Researcher: An aspartate in a loop, right beside a phenylalanine, marks this site on a thioredoxin domain-containing protein from the Asgard group. The binder is a nanobody, numbered sequentially rather than by an antibody scheme.

Target sequence: MVDDINSDDLPKIIEGHKVVFVDAWATWCGPCRTLSPILEEVQEKFKDRGLKVVKIDVDQNREFSMENQITGVPSVLVYSEGKRVVFDDGSGRKMDKLVGVMPPEVYEQIADNLLAQEAA

Starting nanobody: QLQLVESGGGLVQAGGSLRLSCTASGFSLDMGWFRQGPGKEREFVASINVRSGSTYYADSVKGRFTISRDNAKNTLYLQMNSLKSEDTAVYYCAAPTEISIVPYYDERAYKYWGKGTRVTVSS

Structure prediction before any mutation:
Amino acid sequence: MVDDINSDDLPKIIEGHKVVFVDAWATWCGPCRTLSPILEEVQEKFKDRGLKVVKIDVDQNREFSMENQITGVPSVLVYSEGKRVVFDDGSGRKMDKLVGVMPPEVYEQIADNLLAQEAA
Amino acid sequence: QLQLVESGGGLVQAGGSLRLSCTASGFSLDMGWFRQGPGKEREFVASINVRSGSTYYADSVKGRFTISRDNAKNTLYLQMNSLKSEDTAVYYCAAPTEISIVPYYDERAYKYWGKGTRVTVSS
């Protein structure tokens, strides 16, 4: 089960886990219901390797939404080792969040790559 | 700059086996095999995460092909068993640059490509 949190708790969660997925969602968002079971399955698969998934209601956490420029839901933000992850979108552009519902394997491959990083 | 060199292609009888190799000149996160048959679009065959060892296969090759990697040699392998005429293609080794939001089965996830090695399955 993915925890629904207040954004005030996010810094502690980011610090306490190797990789964190943040599902920014809203109660009126139909596609958010499609994403929820995907992220629950991803968390179950990777939780023992250090993945934590949380969700934040954008209507209940408006400062968080504004600070992160969340203009559409669902959006997934990713943190690794306490830092925001930036992605290549396949065309050379950089994205700091995953907007909309991606295929489940996208979330799995991101988690796998980030959790496989050498601890040195 | 990552360079990928395939080898191991050739002519083989249906039902036979062949092993393809791809030597990489540097580190990569994931690596994959794609193929392009006569008159067809290039299609995904298999991929492996080089750090975790996770493997993925196109439905058309599951149970017949095995992807593997020797990290010490920076070499990717594709063991192809029970070959069929529809496996005839040029096989390409591919690698991404960074973590991508594009799925591993989509060729847009990969920036580096080898020149390809031809596999012909006869009879």
């Amino acid at each position: 089960m993915v925890d629904d949190i207040n954004s005030d708790d996010l810094p502690k969660i980011i610090e306490g886990h190797k990789v964190v997925f943040v599902d920014a969602w809203a109660t009126w968002c139909g596609p958010c219901r499609t994403l929820s079971p995907i992220l629950e399955e991803v968390q179950e698969k990777f939780k023992d390797r250090g993945l934590k998934v949380v969700k934040i209601d954008v209507d209940q956490n408006r400062e968080f939404s504004m600070e992160n420029q969340i203009t559409g839901v669902p959006s997934v933000l990713v943190y690794s080792e306490g830092k925001r992850v930036v992605f290549d979108d396949g065309s050379g552009r950089k994205m700091d969040k995953l907007v909309g519902v991606m295929p489940p394997e996208v979330y799995e491959q991101i988690a796998d790559n980030l959790l496989a990083q050498e601890a040195a | 700059q990552l360079q990928l060199v395939e080898s191991g292609g050739g002519l083989v009888q249906a039902g036979g086996s062949l092993r393809l190799s791809c030597t990489a000149s540097g580190f990569s996160l994931d690596m994959g095999w794609f193929r392009q048959g006569p008159g067809k679009e290039r299609e995904f065959v298999a991929s492996i995460n080089v750090r975790s060892g996770s493997t993925y296969y196109a439905d058309s090759v599951k149970g017949r092909f095995t992807i593997s990697r020797d990290n010490a040699k920076n070499t990717l392998y594709l063991q192809m068993n029970s070959l069929k005429s529809e496996d005839t293609a040029v096989y390409y080794c591919a690698a991404p640059t960074e973590i991508s939001i594009v799925p591993y089965y989509d060729e847009r996830a990969y920036k580096y490509w080898g020149k390809g090695t031809r596999v012909t399955v006869s009879s």

Where do we stand?

Modeller: Every structure and binding outcome here is computed, and none is measured. The starting nanobody has no reliable predicted position on the target. It is our first baseline, the best design so far, against which a step is compared.

Researcher: What does Ile101→Leu/Pro103→Thr do in the binder's CDR3 loop?

Modeller: Predicted affinity is lower. Leucine moves a hydrophobic branch, and threonine frees the backbone from proline's ring. Neither design is placed with confidence, so contacts cannot explain the loss.

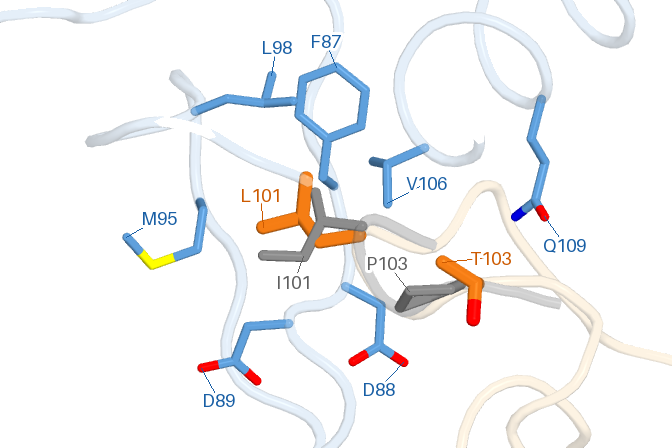
Binder Ile101→Leu/Pro103→Thr, with old side chains gray, new ones orange, and target residues, including Phe87, Asp88 and Val106, blue. Dashes in these pictures mark polar contacts in a single prediction; the text goes by what most predictions agree on, which may be fewer bonds.

Researcher: And Tyr105→Lys, further along that loop?

Modeller: It gives lower predicted affinity than the baseline. An aromatic ring becomes a flexible, positively charged chain, but the model cannot say what either meets.

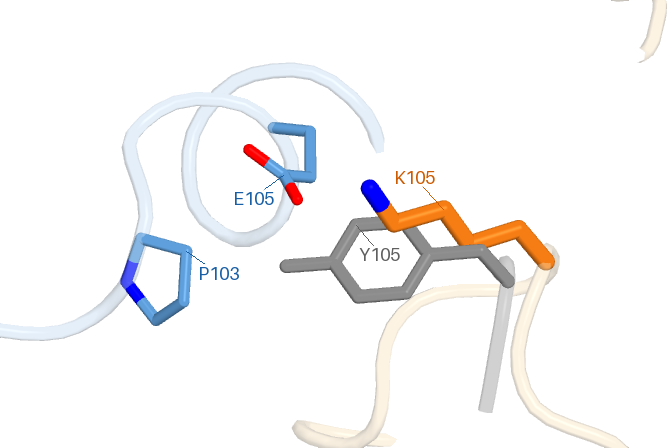
Binder Tyr105→Lys with target Pro103 and Glu105.

Researcher: What about Arg51→Gly/Pro103→Arg?

Modeller: That pair lowers predicted affinity too. It removes a positive charge from CDR2, adds one to CDR3 and may loosen both loops. With the placement unsettled, I cannot blame either change.

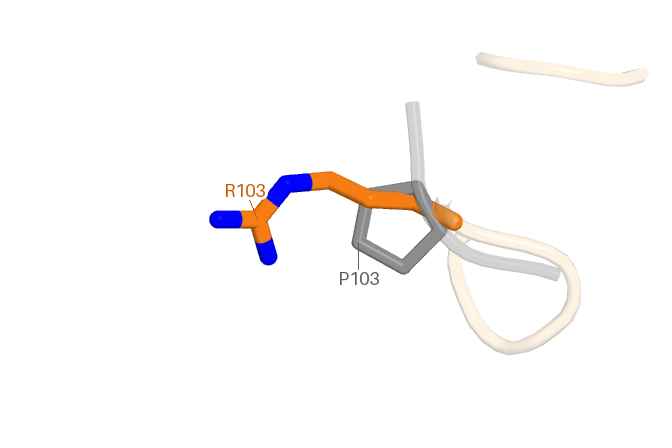
Binder Pro103→Arg, with the old binder overlaid on the new pose and no target residue near enough to draw.

Researcher: How does Ile99→Lys fare in CDR3?

Modeller: Affinity is predicted to be lower. Losing a hydrophobic side chain could matter if this position needs burying, though there is no trustworthy interface here to confirm that.

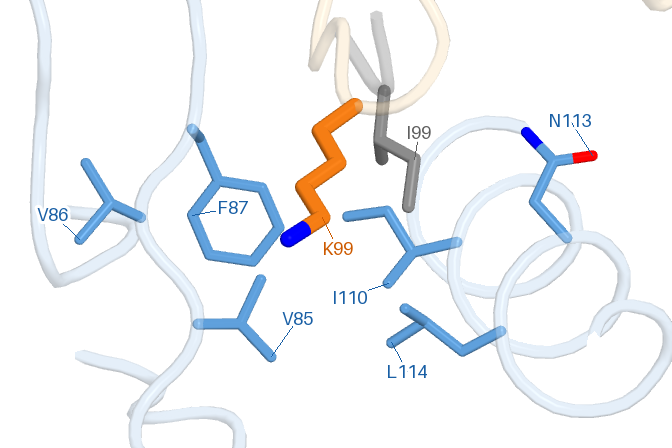
Binder Ile99→Lys with target Phe87, Ile110, Asn113 and Leu114.

Researcher: Back in CDR2, what comes of Arg51→Lys/Ser52→His?

Modeller: Lower predicted affinity again. Lysine keeps the charge, while histidine replaces a small hydroxyl side chain with a ring. The binder's position remains too uncertain to supply a reason.

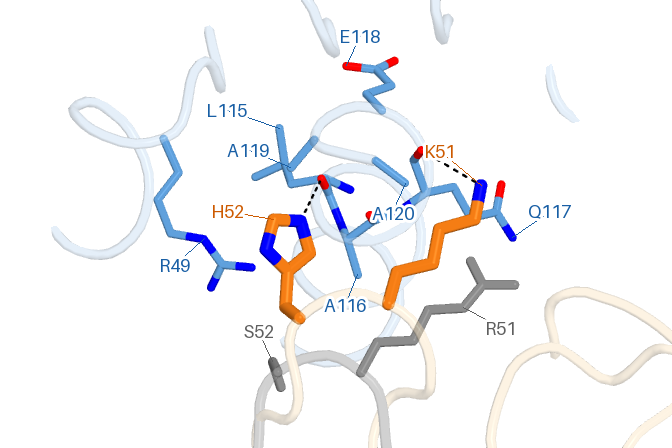
Binder Arg51→Lys/Ser52→His with target Arg49, Ala116, Gln117 and Glu118.

Researcher: And Ser100→Tyr in CDR3?

Modeller: This also comes out lower in predicted affinity. Tyrosine keeps a hydroxyl but adds considerable bulk, with no dependable contacts to interpret. The starting design is still the baseline.

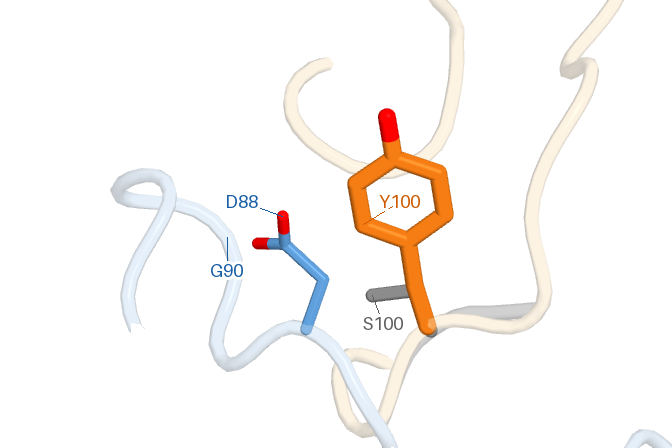
Binder Ser100→Tyr with target Asp88 and Gly90.

Researcher: What about its neighbour, Ile101→Ala?

Modeller: Predicted affinity is far higher, and this becomes the baseline. The binder now has a defined position, with its Ala101 backbone hydrogen-bonded to the backbone of Asp88, the target's loop aspartate. That bond needs no large side chain, and a methyl group may make it easier for the loops to settle together.

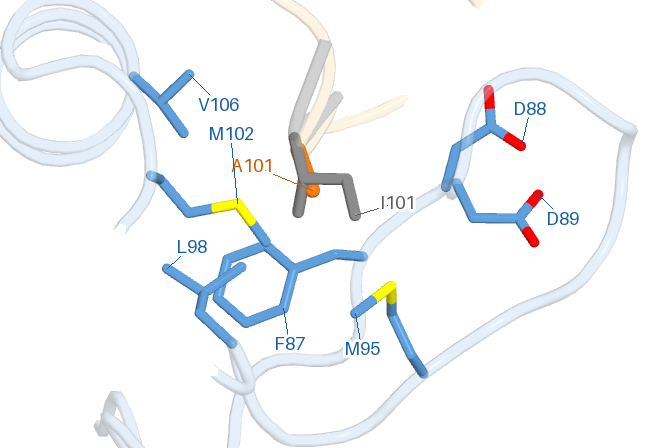
Binder Ile101→Ala with target Phe87, Asp88, Asp89 and Leu98.

Researcher: With Ala101 in place, what does Asp30→Asn/Ser100→Thr do?

Modeller: It brings much higher predicted affinity, so both changes are carried forward. In CDR1, Asn30 hydrogen-bonds to target Asn113 just as the aspartate does, but shedding a negative charge may suit a helix that also carries Asp112.

In CDR3, Ser100 only grazes target Asp88, Gln109 and Ile110, whereas Thr100 rests against Asp88 and hydrogen-bonds to its backbone. Threonine's branch may steady the loop. Meanwhile, binder Tyr104 gains a hydrogen bond to target Asn113 and stops packing against Glu105, binder Tyr105 loses its hydrogen bond to that glutamate, and binder Arg108 leaves target Gly90. Because the changes arrive together, neither earns the credit alone.

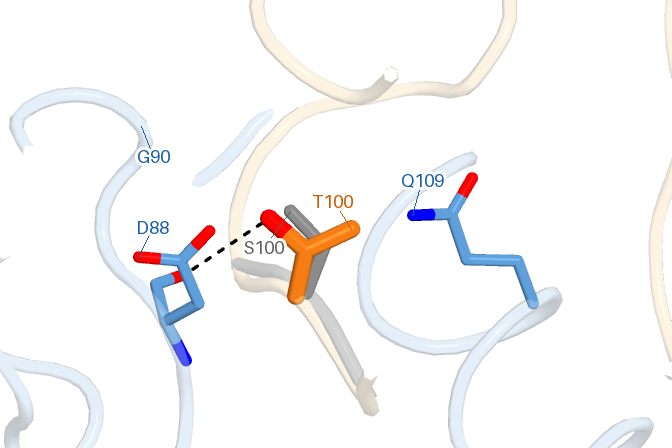
Binder Ser100→Thr with target Asp88, Gly90 and Gln109.

Researcher: How does Asn49→Ser/Ser54→Thr fare in CDR2?

Modeller: Against the new baseline, predicted affinity is lower. Binder Asn49 hydrogen-bonds to target Asp112 and Asn113, while the shorter serine reaches only Asp112. Binder Ser54 also hydrogen-bonds to Asp112, which threonine merely brushes despite keeping a hydroxyl. The helix seems to demand precise reach and orientation, although either change could be responsible.

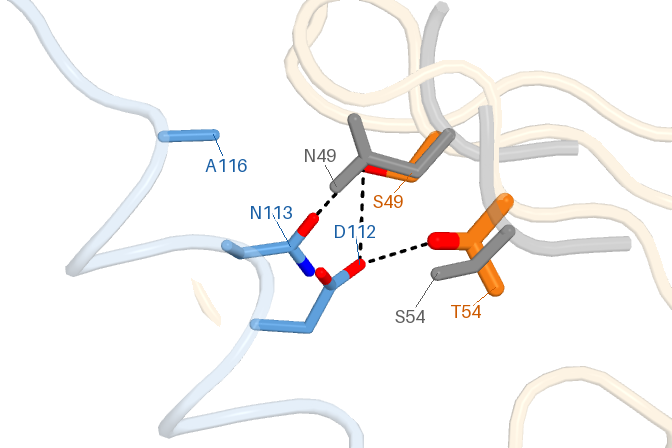
Binder Asn49→Ser/Ser54→Thr with target Asp112, Asn113 and Ala116.

Researcher: What happens with Thr100→Arg?

Modeller: The predicted affinity is lower. Arginine still lies against target Asp88 and forms a salt bridge with it, but threonine's hydrogen bond to the backbone disappears. Binder Tyr104 also gives up its packing against target Gln109 and its hydrogen bond to Asn113. New packing appears, with binder Pro103, Tyr104 and Arg108 meeting target Pro103, Glu105 and Gly90, respectively. My inference is that a compact residue bonding to the backbone suits this spot better than a long, flexible charge partner.

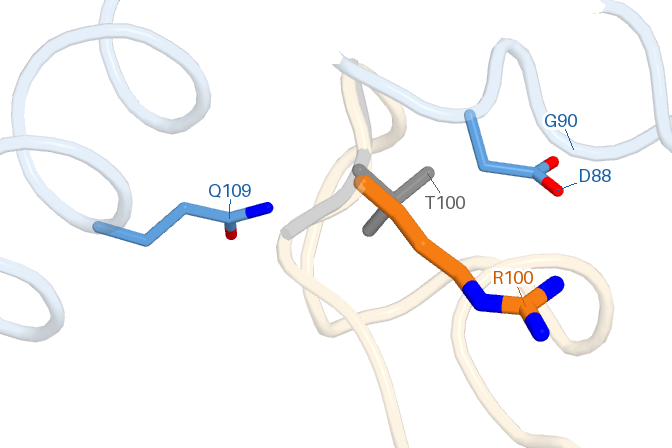
Binder Thr100→Arg with target Asp88, Gly90 and Gln109.

Researcher: And Thr100→Ser/Ala101→Ile, restoring the starting residues there?

Modeller: That step lowers predicted affinity. Ser100 makes a backbone hydrogen bond to target Gln109, but lacks threonine's hold on Asp88. Ile101 keeps the backbone pairing with Asp88 and adds packing against target Phe87, Asp89 and Leu98. So isoleucine can fit, at least with binder Asn30 present, and a simple clash is a poor explanation for alanine's earlier advantage. The added packing apparently fails to repay what this pair costs.

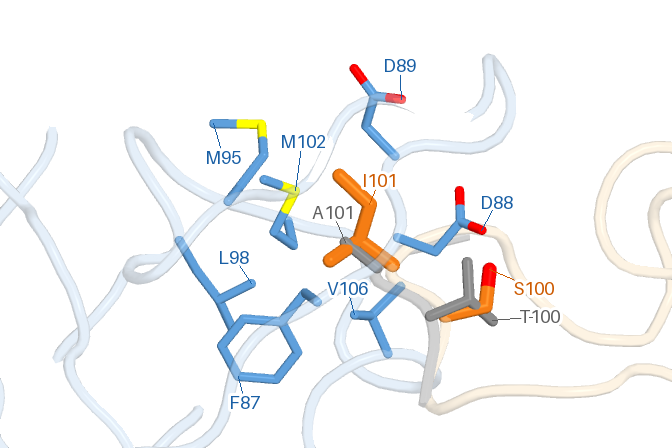
Binder Thr100→Ser/Ala101→Ile with target Phe87, Asp88, Asp89 and Leu98.

Researcher: What does Pro96→Thr do near the base of CDR3?

Modeller: Predicted affinity is higher, and Thr96 joins the baseline. Neither residue makes a lasting contact with the target. Elsewhere, binder Tyr104 settles against target Glu105 and binder Arg108 against target Gly90, while target Asn113 loses its packing with binder Leu29 and its hydrogen bond with Tyr104. Removing proline may let the loop adjust, but similar shifts accompany Thr100→Arg, so the contacts do not explain the gain.

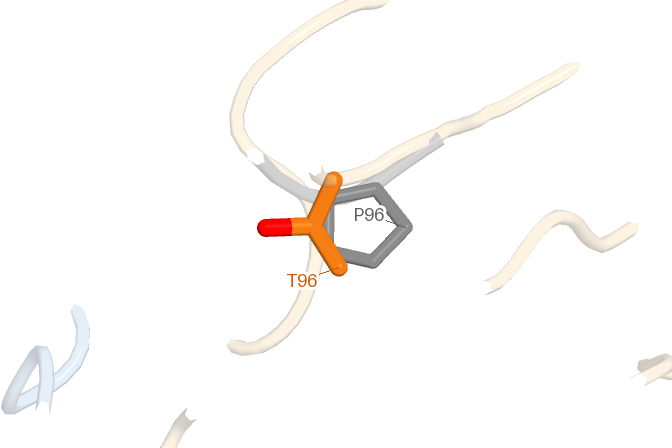
Binder Pro96→Thr, with no target residue near enough to draw.

Researcher: How about Tyr104→Leu in the same loop?

Modeller: Predicted affinity is essentially unchanged, and the baseline keeps tyrosine. Both residues hydrogen-bond through their backbone to target Gln109. Tyrosine leans on target Glu105, whereas leucine leans on Gln109 itself. Binder Thr100 gains a backbone hydrogen bond to Gln109, and binder Arg108 loses contact with target Gly90. The ring seems dispensable when another bulky side chain packs along the helix and the backbone bond survives.

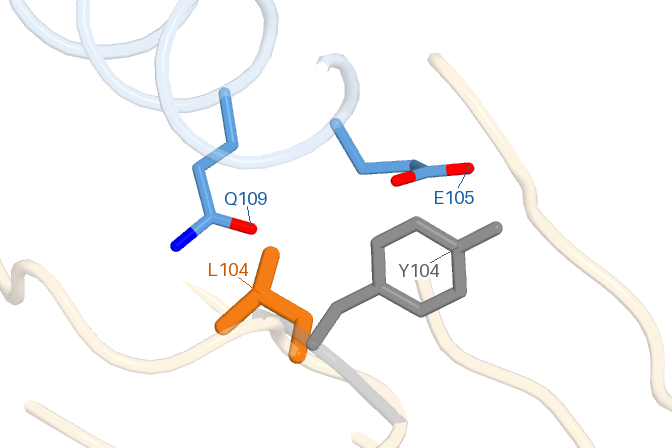
Binder Tyr104→Leu with target Glu105 and Gln109.

Researcher: And next door, Tyr105→Gln?

Modeller: Here predicted affinity is lower. Binder Tyr105 lies against target Glu105, while glutamine makes only glancing contact with Glu105 and Gln109. Binder Tyr104 also leaves Glu105, regaining its hydrogen bond to target Asn113, and binder Pro103 gains packing against target Pro103 and Glu105. A broad ring probably covers this part of the helix better than a flexible polar chain, which would also fit the earlier lysine result.

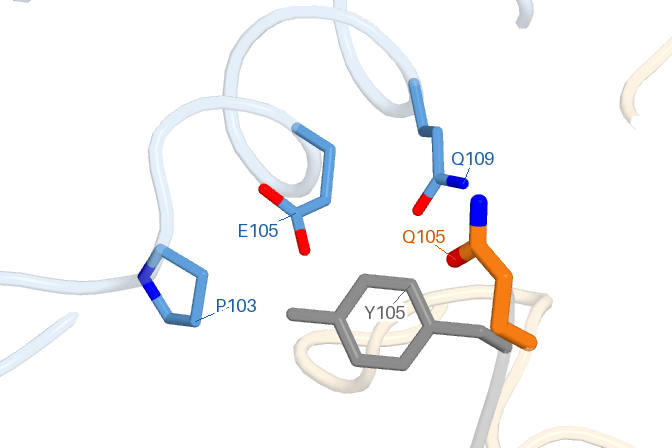
Binder Tyr105→Gln with target Pro103, Glu105 and Gln109.

Researcher: What comes of Ser52→Asn in CDR2?

Modeller: Lower predicted affinity, for no reason the contacts reveal. Both residues hydrogen-bond to target Asp112. A preference for small size would fit the earlier histidine variant as well, but that one includes another change.

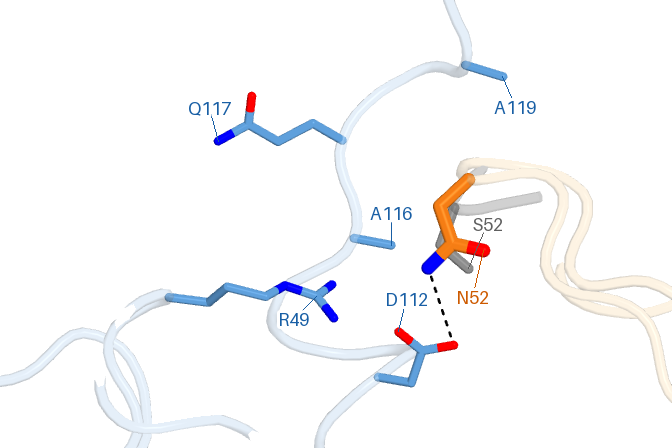
Binder Ser52→Asn with target Arg49, Asp112 and Ala116.

Researcher: What about Asn49→Gln/Ile99→Phe?

Modeller: Together they give lower predicted affinity. In this baseline, binder Asn49 hydrogen-bonds to target Asn113. Glutamine keeps that interaction, bonds to the Asn113 backbone too, and packs against target Gln109 and Asp112.

Binder Ile99 nestles among target Phe87, Ile110, Asn113 and Leu114. Phenylalanine exchanges Ile110 for Val85 in that set, while preserving the backbone pairing with target Asp88. Its flat ring may fit less snugly, or the longer glutamine may cost more to hold still. This step cannot separate them.

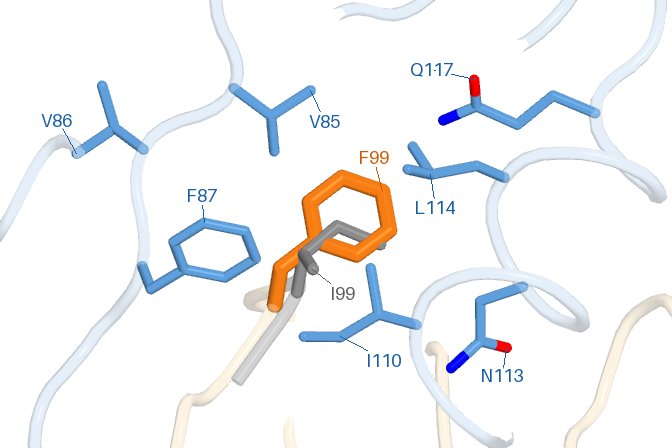
Binder Ile99→Phe with target Val85, Phe87, Ile110 and Leu114.

Researcher: Which design is best overall?

Modeller: The one carrying Asp30→Asn/Pro96→Thr/Ser100→Thr/Ile101→Ala. Its predicted affinity is far higher than the starting nanobody's, and its interface is modelled with confidence.

Final sequence: QLQLVESGGGLVQAGGSLRLSCTASGFSLNMGWFRQGPGKEREFVASINVRSGSTYYADSVKGRFTISRDNAKNTLYLQMNSLKSEDTAVYYCAATTEITAVPYYDERAYKYWGKGTRVTVSS

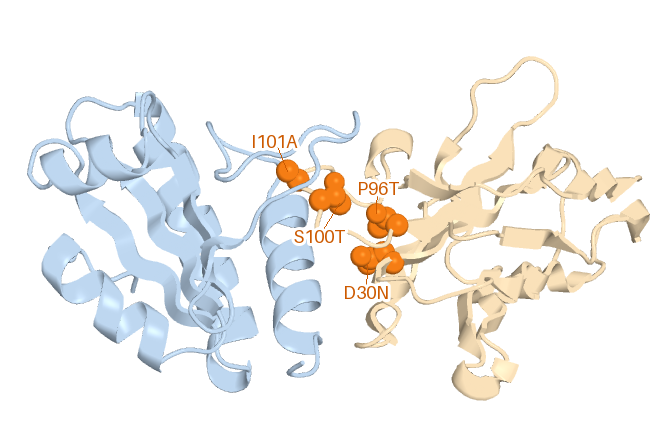
The whole final complex, with the target pale blue, the binder pale orange and side chains that differ from the start as orange spheres.

Researcher: So what does this target want from a binder?

Modeller: The predictions favor a CDR3 whose backbone pairs with target Asp88 through binder positions 99 and 101. That goes with a branched hydrophobic residue at 99 against target Phe87, Ile110 and Leu114, a compact hydrogen-bonding threonine at 100, and a small alanine at 101. Away from the interface, threonine is preferred to proline at 96. Binder position 104 accepts tyrosine or leucine while its backbone bonds to target Gln109, and position 105 does best with its ring against target Glu105.

Along the helix, the predictions favor short, neutral polar residues: binder Asn30 and Asn49 for target Asn113, and binder Ser52 and Ser54 for target Asp112. In the binder, they disfavor lysine at 99, bulky residues at 100, flexible polar chains at 105, and the tested resizings of the CDR2 hydrogen-bond partners, though most of those come in paired changes. An added salt bridge or extra packing does not by itself mean higher predicted affinity.